An arginine on one helix of the MazG nucleotide pyrophosphohydrolase from Paenibacillaceae stood out in this binding site. In the starting complex it paired its charge with a glutamate of the binder, a nanobody (VHH), while also lying against nonpolar and aromatic side chains. Every structure and every effect on binding described here was computed, and none was measured.

Target sequence: MENPYMARAALPGMRELLAPRITIPRLVDAAHRNAIDKGWYDEPRAFGESIALMHSELSEALEDYRDGKGFTEIWFEGDKPCGIPTELADTIIRIFDLCGHLEIDLEAAILQKMAYNATRPHRHGGKTL

Starting nanobody: AVQLQASGGGFVQPGGSLRLSCAASGFTVKDYAVNWFRQAPGKEREFVSEILPSLGTTYYADSVKGRFTISRDNSKNTVYLQMNSLRAEDTATYYCAKDDGLSVITGEVDYWGQGTQVTVSS

Predicted complex (target, then binder):
């Protein structure tokens, strides 16, 4: 180590300060940093390929369902977590990574869509706005 | 070699201002989260502020919100902490750290040097 003052440290208040602030932007950046560090961006990645891999994760969840696995069931193959919840999580992590790569503000996009969806008429309601 | 050098501390009266600098070498500040944390004598280190790489989203500890502003100058590979309306309780050694994105899970960051001392006193 060339820097004699470098340290890696657990900061005793960090987890408590961050836990109520686990946010979409932080998770996006964490997923993207991990993908970079594992070499997934050493070569160019096509947008369509990223989308296809998200579908692949969803297909794994479907296969677990078809195999009779419970919706909340998680098991381990060695240290690897498996099950419908983990395949859905893998899909979301891939979306987070892609958003980090493309600099998409996913939180803003979600909030905009949720606001729009909340105002859509679906019965004979007479709401304006 | 990877380094982060915090500087800009000093003595200031309550209500005053200081700007801390965190100059990086060996990595690009826009590619990693950069944190400020502080430690007063006899106290545990605490989170102060963070700037995220992708969009530059910023976060602050509740104790400094509205008074401190974190910013990044990518051309100088430097992160700043503008500290306004300083109070005696802001007295501490301030450190900047590089975060690989896992600190929300692990609670661990990389930091360098002995930090920069901020003393707020009449």
């Amino acid at each position: 180590m060339e820097n004699p003052y470098m340290a890696r440290a657990a900061l005793p208040g960090m987890r408590e300060l961050l836990a109520p602030r686990i946010t979409i932007p932080r998770l996006v950046d964490a997923a993207h940093r991990n993908a970079i560090d594992k070499g997934w961006y050493d070569e160019p990645r096509a947008f369509g390929e990223s989308i296809a891999l998200m579908h692949s994760e969803l297909s794994e969840a479907l296969e677990d369902y078809r195999d009779g696995k419970g919706f909340t069931e998680i098991w381990f193959e060695g240290d690897k977590p498996c099950g419908i919840p983990t395949e859905l999580a893998d899909t979301i992590i891939r979306i987070f990574d892609l958003c980090g790569h493309l600099e998409i503000d996913l939180e803003a996009a979600i909030l905009q869509k949720m606001a729009y969806n909340a105002t859509r008429p679906h019965r004979h309601g007479g709401k304006t706005l | 070699a990877v380094q982060l050098q915090a500087s800009g501390g000093g003595f200031v009266q309550p209500g005053g201002s200081l700007r801390l600098s965190c100059a990086a070498s060996g990595f690009t500040v826009k590619d990693y989260a950069v944190n400020w944390f502080r430690q007063a004598p006899g106290k545990e280190r605490e989170f102060v502020s963070e700037i995220l790489p992708s969009l530059g989203t910023t976060y602050y500890a509740d104790s400094v919100k509205g008074r401190f502003t974190i910013s990044r100058d990518n051309s100088k590979n430097t992160v700043y902490l503008q500290m306004n309306s300083l109070r005696a309780e802001d007295t501490a050694t301030y450190y900047c750290a590089k975060d690989d994105g896992l600190s929300v899970i692990t609670g661990e960051v990389d930091y360098w040097g002995q930090g920069t001392q901020v003393t707020v006193s009449s």

Residues are numbered sequentially along each chain, with no antibody numbering scheme. The arginine was target Arg26, which formed a salt bridge with binder Glu50 and touched binder Leu52 and Tyr59 in CDR2 and Val104 in CDR3. CDR1 reached target Arg33, and the CDR3 backbone hydrogen-bonded to target Arg15. Each step made one substitution in the parent, meaning the best nanobody up to that point.

## Step 1: p.Ile105Val

The CDR3 substitution p.Ile105Val was predicted to be tolerated, and the parent stayed as it was. Ile105 had hydrogen-bonded to target Arg15 through its backbone, whereas valine held no lasting contact. The nanobody moved, bringing its Trp112 against target Leu11, which may have offset the loss.

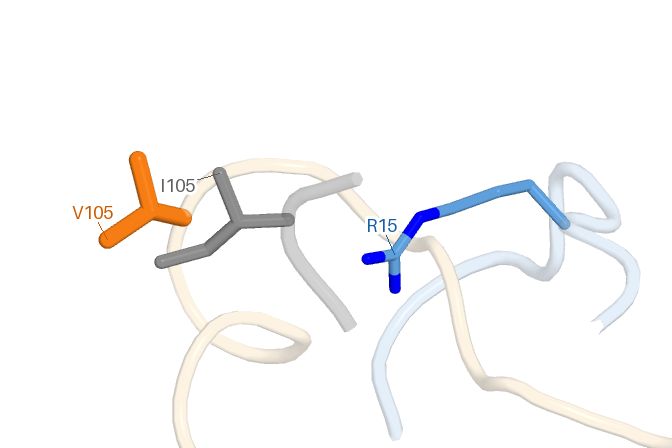
Close-up of p.Ile105Val with target Arg15, showing the old side chain in gray, the new one in orange and the target in blue. Dashes in these pictures mark polar contacts in a single prediction; some don't hold up in repeat predictions, and the text doesn't count them.

## Step 2: p.Gly101Tyr

Also in CDR3, p.Gly101Tyr was predicted to be tolerated, and it was not kept. Glycine had only grazed target Ala30, while tyrosine lay against Ala30, Arg33 and Asn34 and hydrogen-bonded to the last. In the adjusted pose, salt bridges joined binder Asp31 to target Arg33 and binder Glu50 to target Arg21. These extra contacts brought no net benefit, perhaps because fitting a ring in place of a flexible glycine carried its own cost.

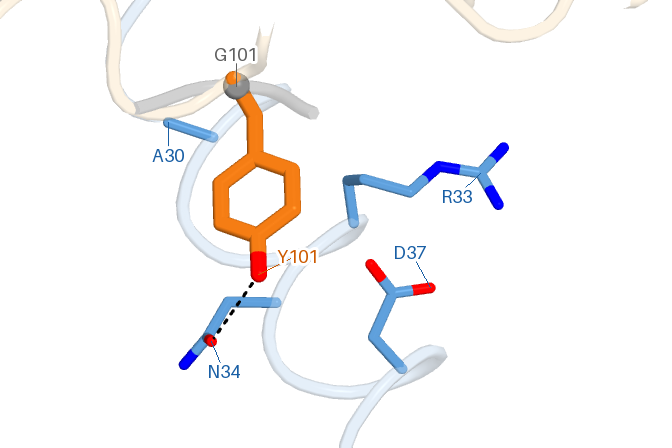
Binder p.Gly101Tyr with target Ala30, Arg33, Asn34 and Asp37.

## Step 3: p.Tyr32Trp

Enlarging a CDR1 ring with p.Tyr32Trp was predicted to be neutral, leaving the parent in place. Both residues rested against target Arg33. Aromatic faces suit the flat, charged end of arginine, and either ring apparently served about equally well.

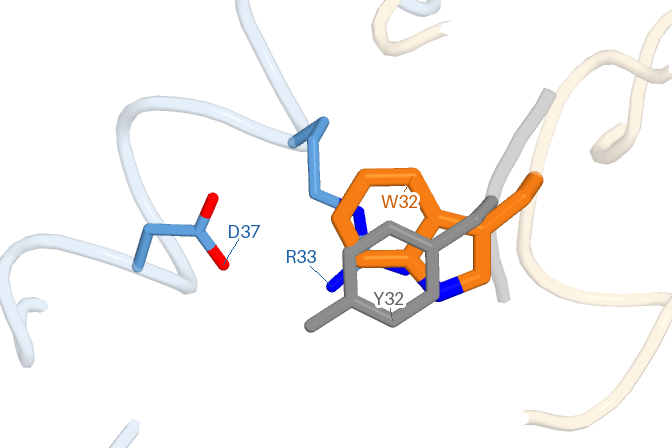
Binder p.Tyr32Trp beside target Arg33 and Asp37.

## Step 4: p.Val109Phe

The prediction for p.Val109Phe in CDR3 was that it would be tolerated, and the parent was retained. Valine had brushed target Ala7 and Met14, and phenylalanine brushed Leu18 instead. As the nanobody moved, hydrogen bonds from binder Ser54 to target Asp29 and from binder Ile105 to target Arg15 disappeared, suggesting that neither was essential.

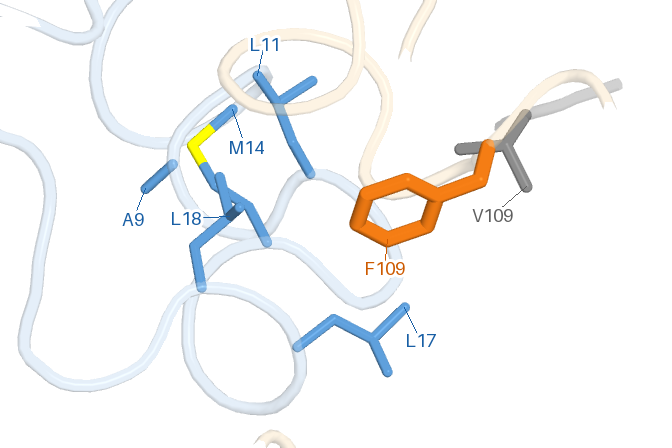
Binder p.Val109Phe with target Ala9, Leu11, Met14, Leu17 and Leu18.

## Step 5: p.Asp110Glu

Lengthening an acidic CDR3 side chain through p.Asp110Glu was predicted to make no real difference, so it was not carried forward. Neither residue engaged the target consistently, and the charge was unchanged.

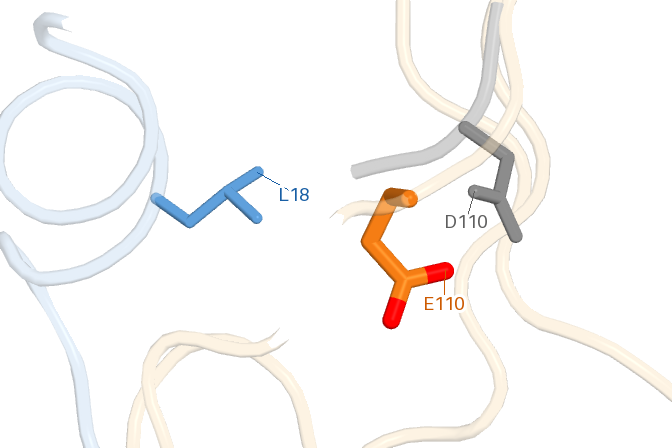
Binder p.Asp110Glu with target Leu18, the old binder superimposed on the new pose.

## Step 6: p.Leu55Gly

In CDR2, p.Leu55Gly was predicted to be severely damaging and was discarded. Leucine had leaned on target Glu103 and Asp105, whose carbon atoms offer some packing surface despite their charged tips. The glycine variant could not be placed reliably, so its contacts were unknown. Lost packing or a looser loop could have been responsible.

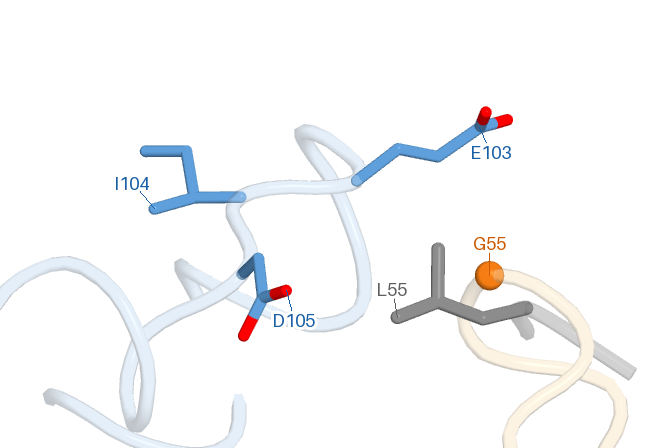
Binder p.Leu55Gly with target Glu103, Ile104 and Asp105.

## Step 7: p.Tyr111Ile

At the end of CDR3, p.Tyr111Ile was predicted to be advantageous, and the variant became the parent. Tyrosine had skimmed target Tyr5, and isoleucine had no persistent partner on the target. The nanobody resettled, gaining a salt bridge from its Glu50 to target Arg21 and losing the backbone hydrogen bond from its Ile105 to target Arg15. Contacts at position 111 did not explain the gain, which may have come indirectly through the shape of the loop.

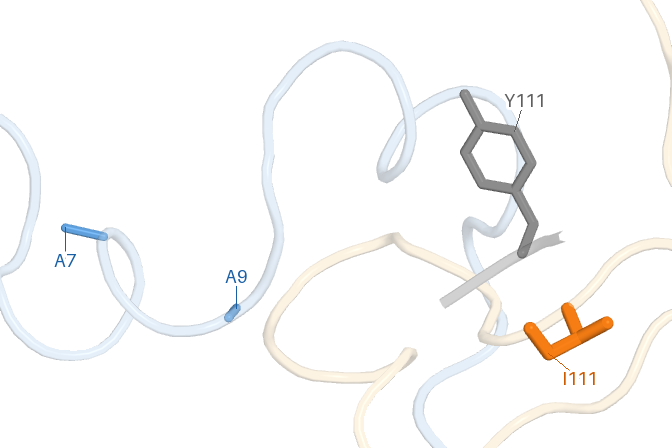
Binder p.Tyr111Ile with target Ala7 and Ala9.

## Step 8: p.Gly101Tyr

Repeated in the parent carrying Ile111, p.Gly101Tyr was predicted to be damaging and was dropped. Tyrosine again extended a faint contact with target Ala30 across Ala30, Arg33 and Asn34, but this time without the hydrogen bond. Binder Asp31 gained a salt bridge to target Arg33 and binder Tyr59 met target Arg21, while binder Tyr59 and Val104 both came away from target Arg26. That trade may explain why a previously neutral substitution now had a cost.

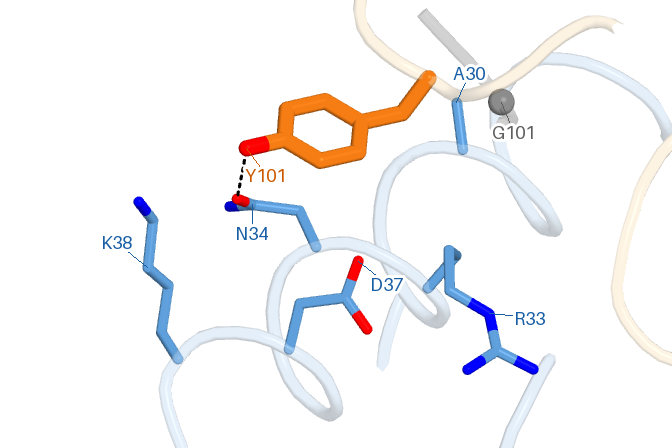
Binder p.Gly101Tyr with target Ala30, Arg33, Asn34, Asp37 and Lys38.

## Step 9: p.Ile105Tyr

A damaging effect was predicted for p.Ile105Tyr in CDR3, and the parent stood. The position merely exchanged a glancing contact with target Leu11 for one with Ala30. The accompanying movement, however, again separated binder Tyr59 and Val104 from target Arg26, adding to the impression that packing around this arginine mattered.

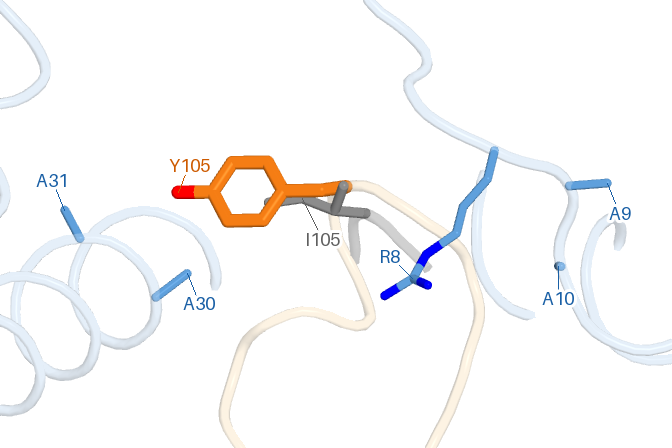
Binder p.Ile105Tyr with target Arg8, Ala9, Ala10, Ala30 and Ala31.

## Step 10: p.Thr57Arg

Adding a positive charge to CDR2 with p.Thr57Arg was predicted to be damaging, and it was not adopted. Threonine had sat against target Pro25, while the arginine variant gave no dependable arrangement. A long, charged side chain may have suited the small nonpolar proline surface less well than a compact one.

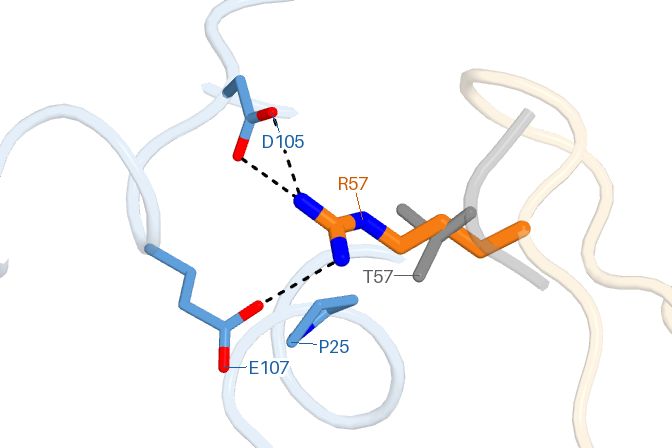
Binder p.Thr57Arg with target Pro25, Asp105 and Glu107.

## Step 11: p.Leu55Gly

In the Ile111 parent, p.Leu55Gly was once more predicted to be severely damaging and was set aside. Removing the leucine that lay on target Glu103 and Asp105 again left the placement uncertain. The same result in both backgrounds strengthened the inference that this side chain helped anchor CDR2.

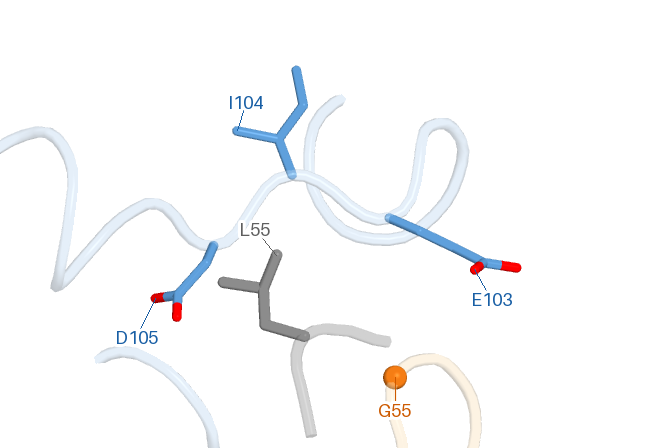
Binder p.Leu55Gly beside target Glu103, Ile104 and Asp105.

## Step 12: p.Val104Asp

The CDR3 substitution p.Val104Asp was predicted to be damaging, so valine stayed. It had nestled against target Ile22 and Arg26, and no trustworthy pose emerged with aspartate. Although an acid might seem a natural partner for arginine, stripping water from a carboxylate beside isoleucine probably cost more than any attraction returned.

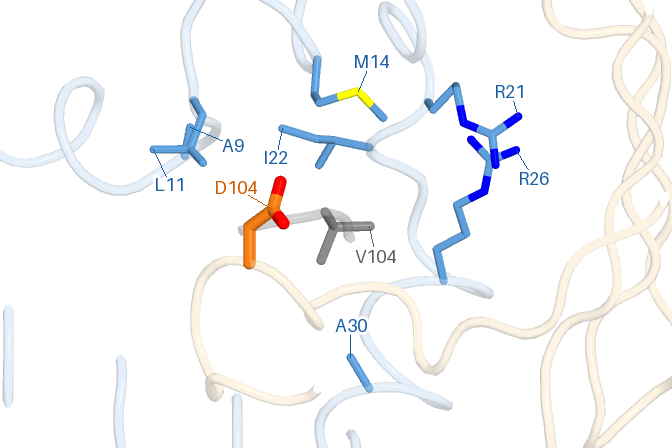
Binder p.Val104Asp, superimposed on the earlier design's pose, with target Ala9, Leu11, Met14, Arg21, Ile22, Arg26 and Ala30.

## Step 13: p.Pro53Gly

With p.Pro53Gly in CDR2, the predicted effect was damaging, and the parent was unchanged. Proline had pressed against target Asp29, which glycine hardly reached. Binder Leu52 took up contact with Asp29, binder Phe47 slid from target Arg21 to Pro20, and binder Glu50 lost its salt bridge to Arg21. Proline probably supplied both a contact surface and backbone rigidity.

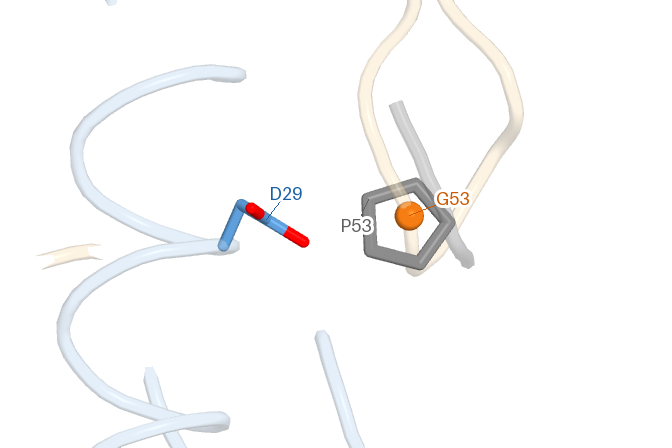
Binder p.Pro53Gly beside target Asp29.

## Step 14: p.Leu52Tyr

The neighbouring substitution p.Leu52Tyr was predicted to be highly damaging and went no further. Leucine had fitted against target Pro25 and Arg26, whereas the tyrosine variant could not be positioned with confidence. The longer, rigid ring may have been too large for this central spot.

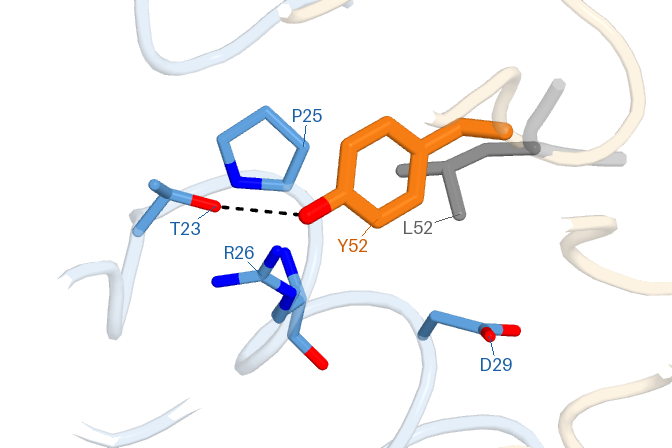
Binder p.Leu52Tyr with target Thr23, Pro25, Arg26 and Asp29.

## Step 15: p.Ser103Leu

Back in CDR3, p.Ser103Leu was predicted to be strongly advantageous, and it joined Ile111 in a new parent. Serine had made only slight contact with target Leu18, while leucine settled onto target Pro20. In the altered pose, binder Val104 also reached Pro20 and formed a backbone hydrogen bond to target Arg8. Binder Phe47 and Glu50 gave up their contacts with target Arg21, and binder Ser54 lost a hydrogen bond to target Asp29. Covering the nonpolar proline ring with aliphatic side chains, together with the new backbone bond, apparently outweighed those losses.

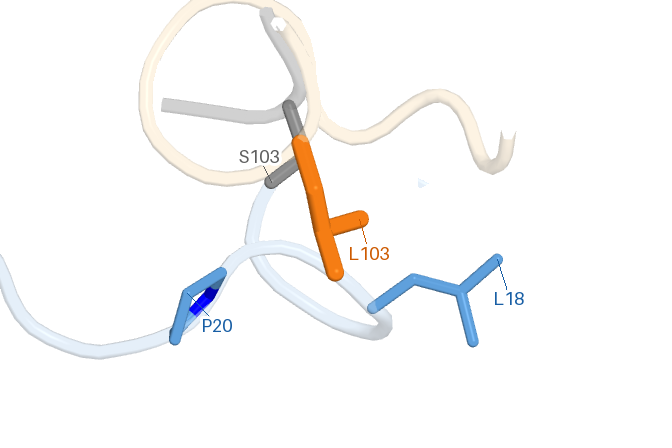
Binder p.Ser103Leu with target Leu18 and Pro20.

## Step 16: p.Leu103Asn

At the same position, p.Leu103Asn was predicted to be severely damaging, and leucine was retained. Asparagine left target Pro20 and, like serine, only grazed Leu18. Binder Val104 lost its bond to target Arg8. Binder Ser54 regained its bond to target Asp29 and binder Thr57 met target Pro25, but these did not compensate. Since asparagine is close to leucine in shape, the comparison pointed to a need for nonpolar character.

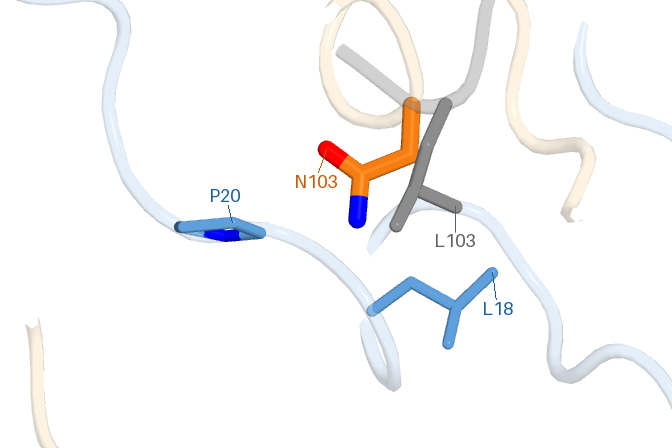
Binder p.Leu103Asn with target Leu18 and Pro20, the old binder superimposed on the new pose.

## Step 17: p.Tyr59His

Exchanging rings in CDR2 through p.Tyr59His was predicted to be damaging, and tyrosine stayed. Histidine preserved the hydrogen bond to target Thr23 and the contact with Arg26 but no longer lay against Thr23. Although binder Thr57 gained contact with target Pro25, the smaller, more polar ring seemed to cover the site less well.

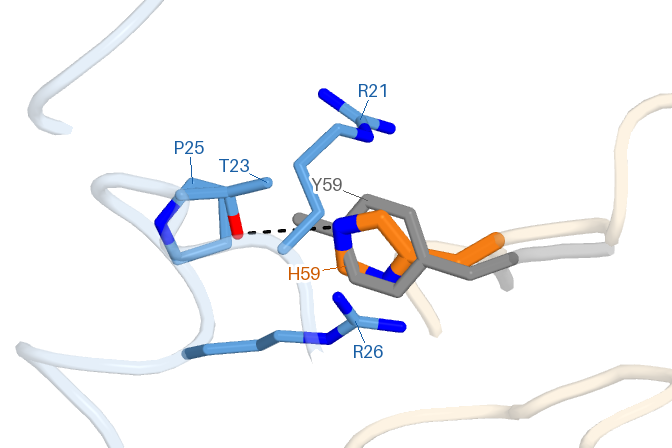
Binder p.Tyr59His with target Arg21, Thr23, Pro25 and Arg26.

## Step 18: p.Val104Glu

In CDR3, p.Val104Glu was predicted to be highly damaging and was not kept. Valine had been tucked among target Pro20, Ile22, Arg26 and Leu27, with its backbone bonded to Arg8. Glutamate retained only Arg26, with which it formed a salt bridge, and binder Leu103 came off target Pro20. Binder Ser54 and Thr57 picked up target Asp29 and Pro25, respectively. As with aspartate, the likely problem was a charge in mostly nonpolar surroundings, which even a salt bridge did not redeem.

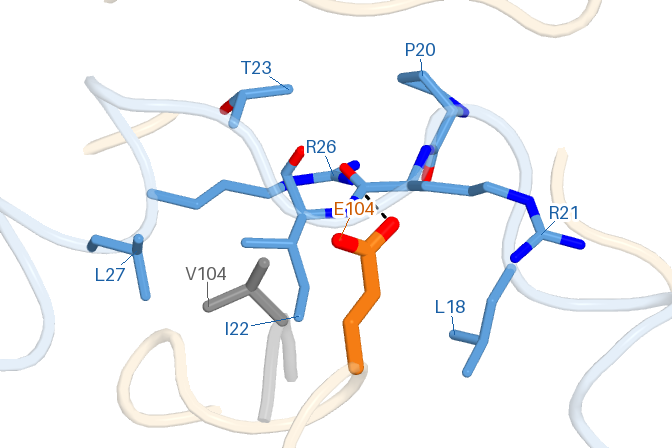
Binder p.Val104Glu with target Leu18, Pro20, Arg21, Ile22, Thr23, Arg26 and Leu27.

## The resulting design

The best design was the parent established in step 15, carrying p.Ser103Leu and p.Tyr111Ile. It was predicted to be far better than the starting nanobody, and its interface was modelled with confidence.

Final nanobody: AVQLQASGGGFVQPGGSLRLSCAASGFTVKDYAVNWFRQAPGKEREFVSEILPSLGTTYYADSVKGRFTISRDNSKNTVYLQMNSLRAEDTATYYCAKDDGLLVITGEVDIWGQGTQVTVSS

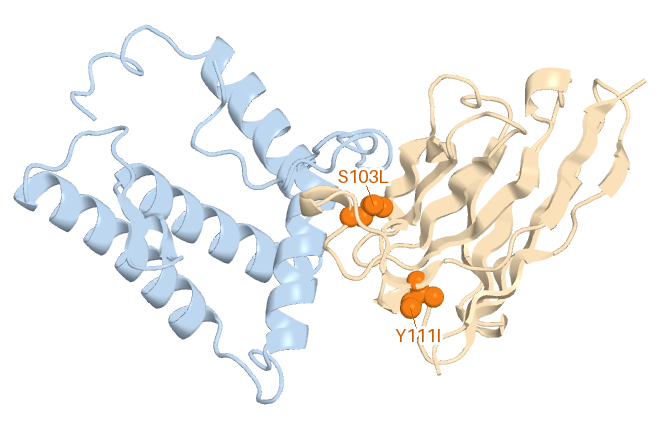
The whole final complex, with the target in pale blue, the binder in pale orange and the substituted side chains Leu103 and Ile111 as orange spheres.

## What the predictions favored

The predictions favored a binder that enclosed target Arg26 and covered the nonpolar patch beside it. In CDR3, that meant an aliphatic side chain at position 103 for target Pro20 and a compact hydrophobic one at 104 for target Pro20, Ile22, Arg26 and Leu27. Isoleucine was preferred to tyrosine at binder position 111, probably for an indirect reason.

In CDR2, they favored leucine at 52 against target Pro25 and Arg26, rigid proline at 53 against target Asp29, leucine at 55 over target Glu103 and Asp105, and tyrosine at 59 for both packing and hydrogen bonding at target Thr23. In CDR1, either tested aromatic at 32 suited target Arg33. Binder Glu50 supplied the salt bridge to Arg26, and framework Phe37 and Glu44 lay against target Leu18 and Leu17, though these positions were never varied.

The changes to avoid in the binder, on these predictions, were acids at 104, small polar residues at 103, glycine at 53 or 55, tyrosine at 52, arginine at 57 and histidine at 59. Tyrosine at 101 or 105 was also disfavored where it drew the binder away from Arg26. Overall, an added salt bridge or hydrogen bond appeared to be worth less than intact packing around target Pro20 and Arg26.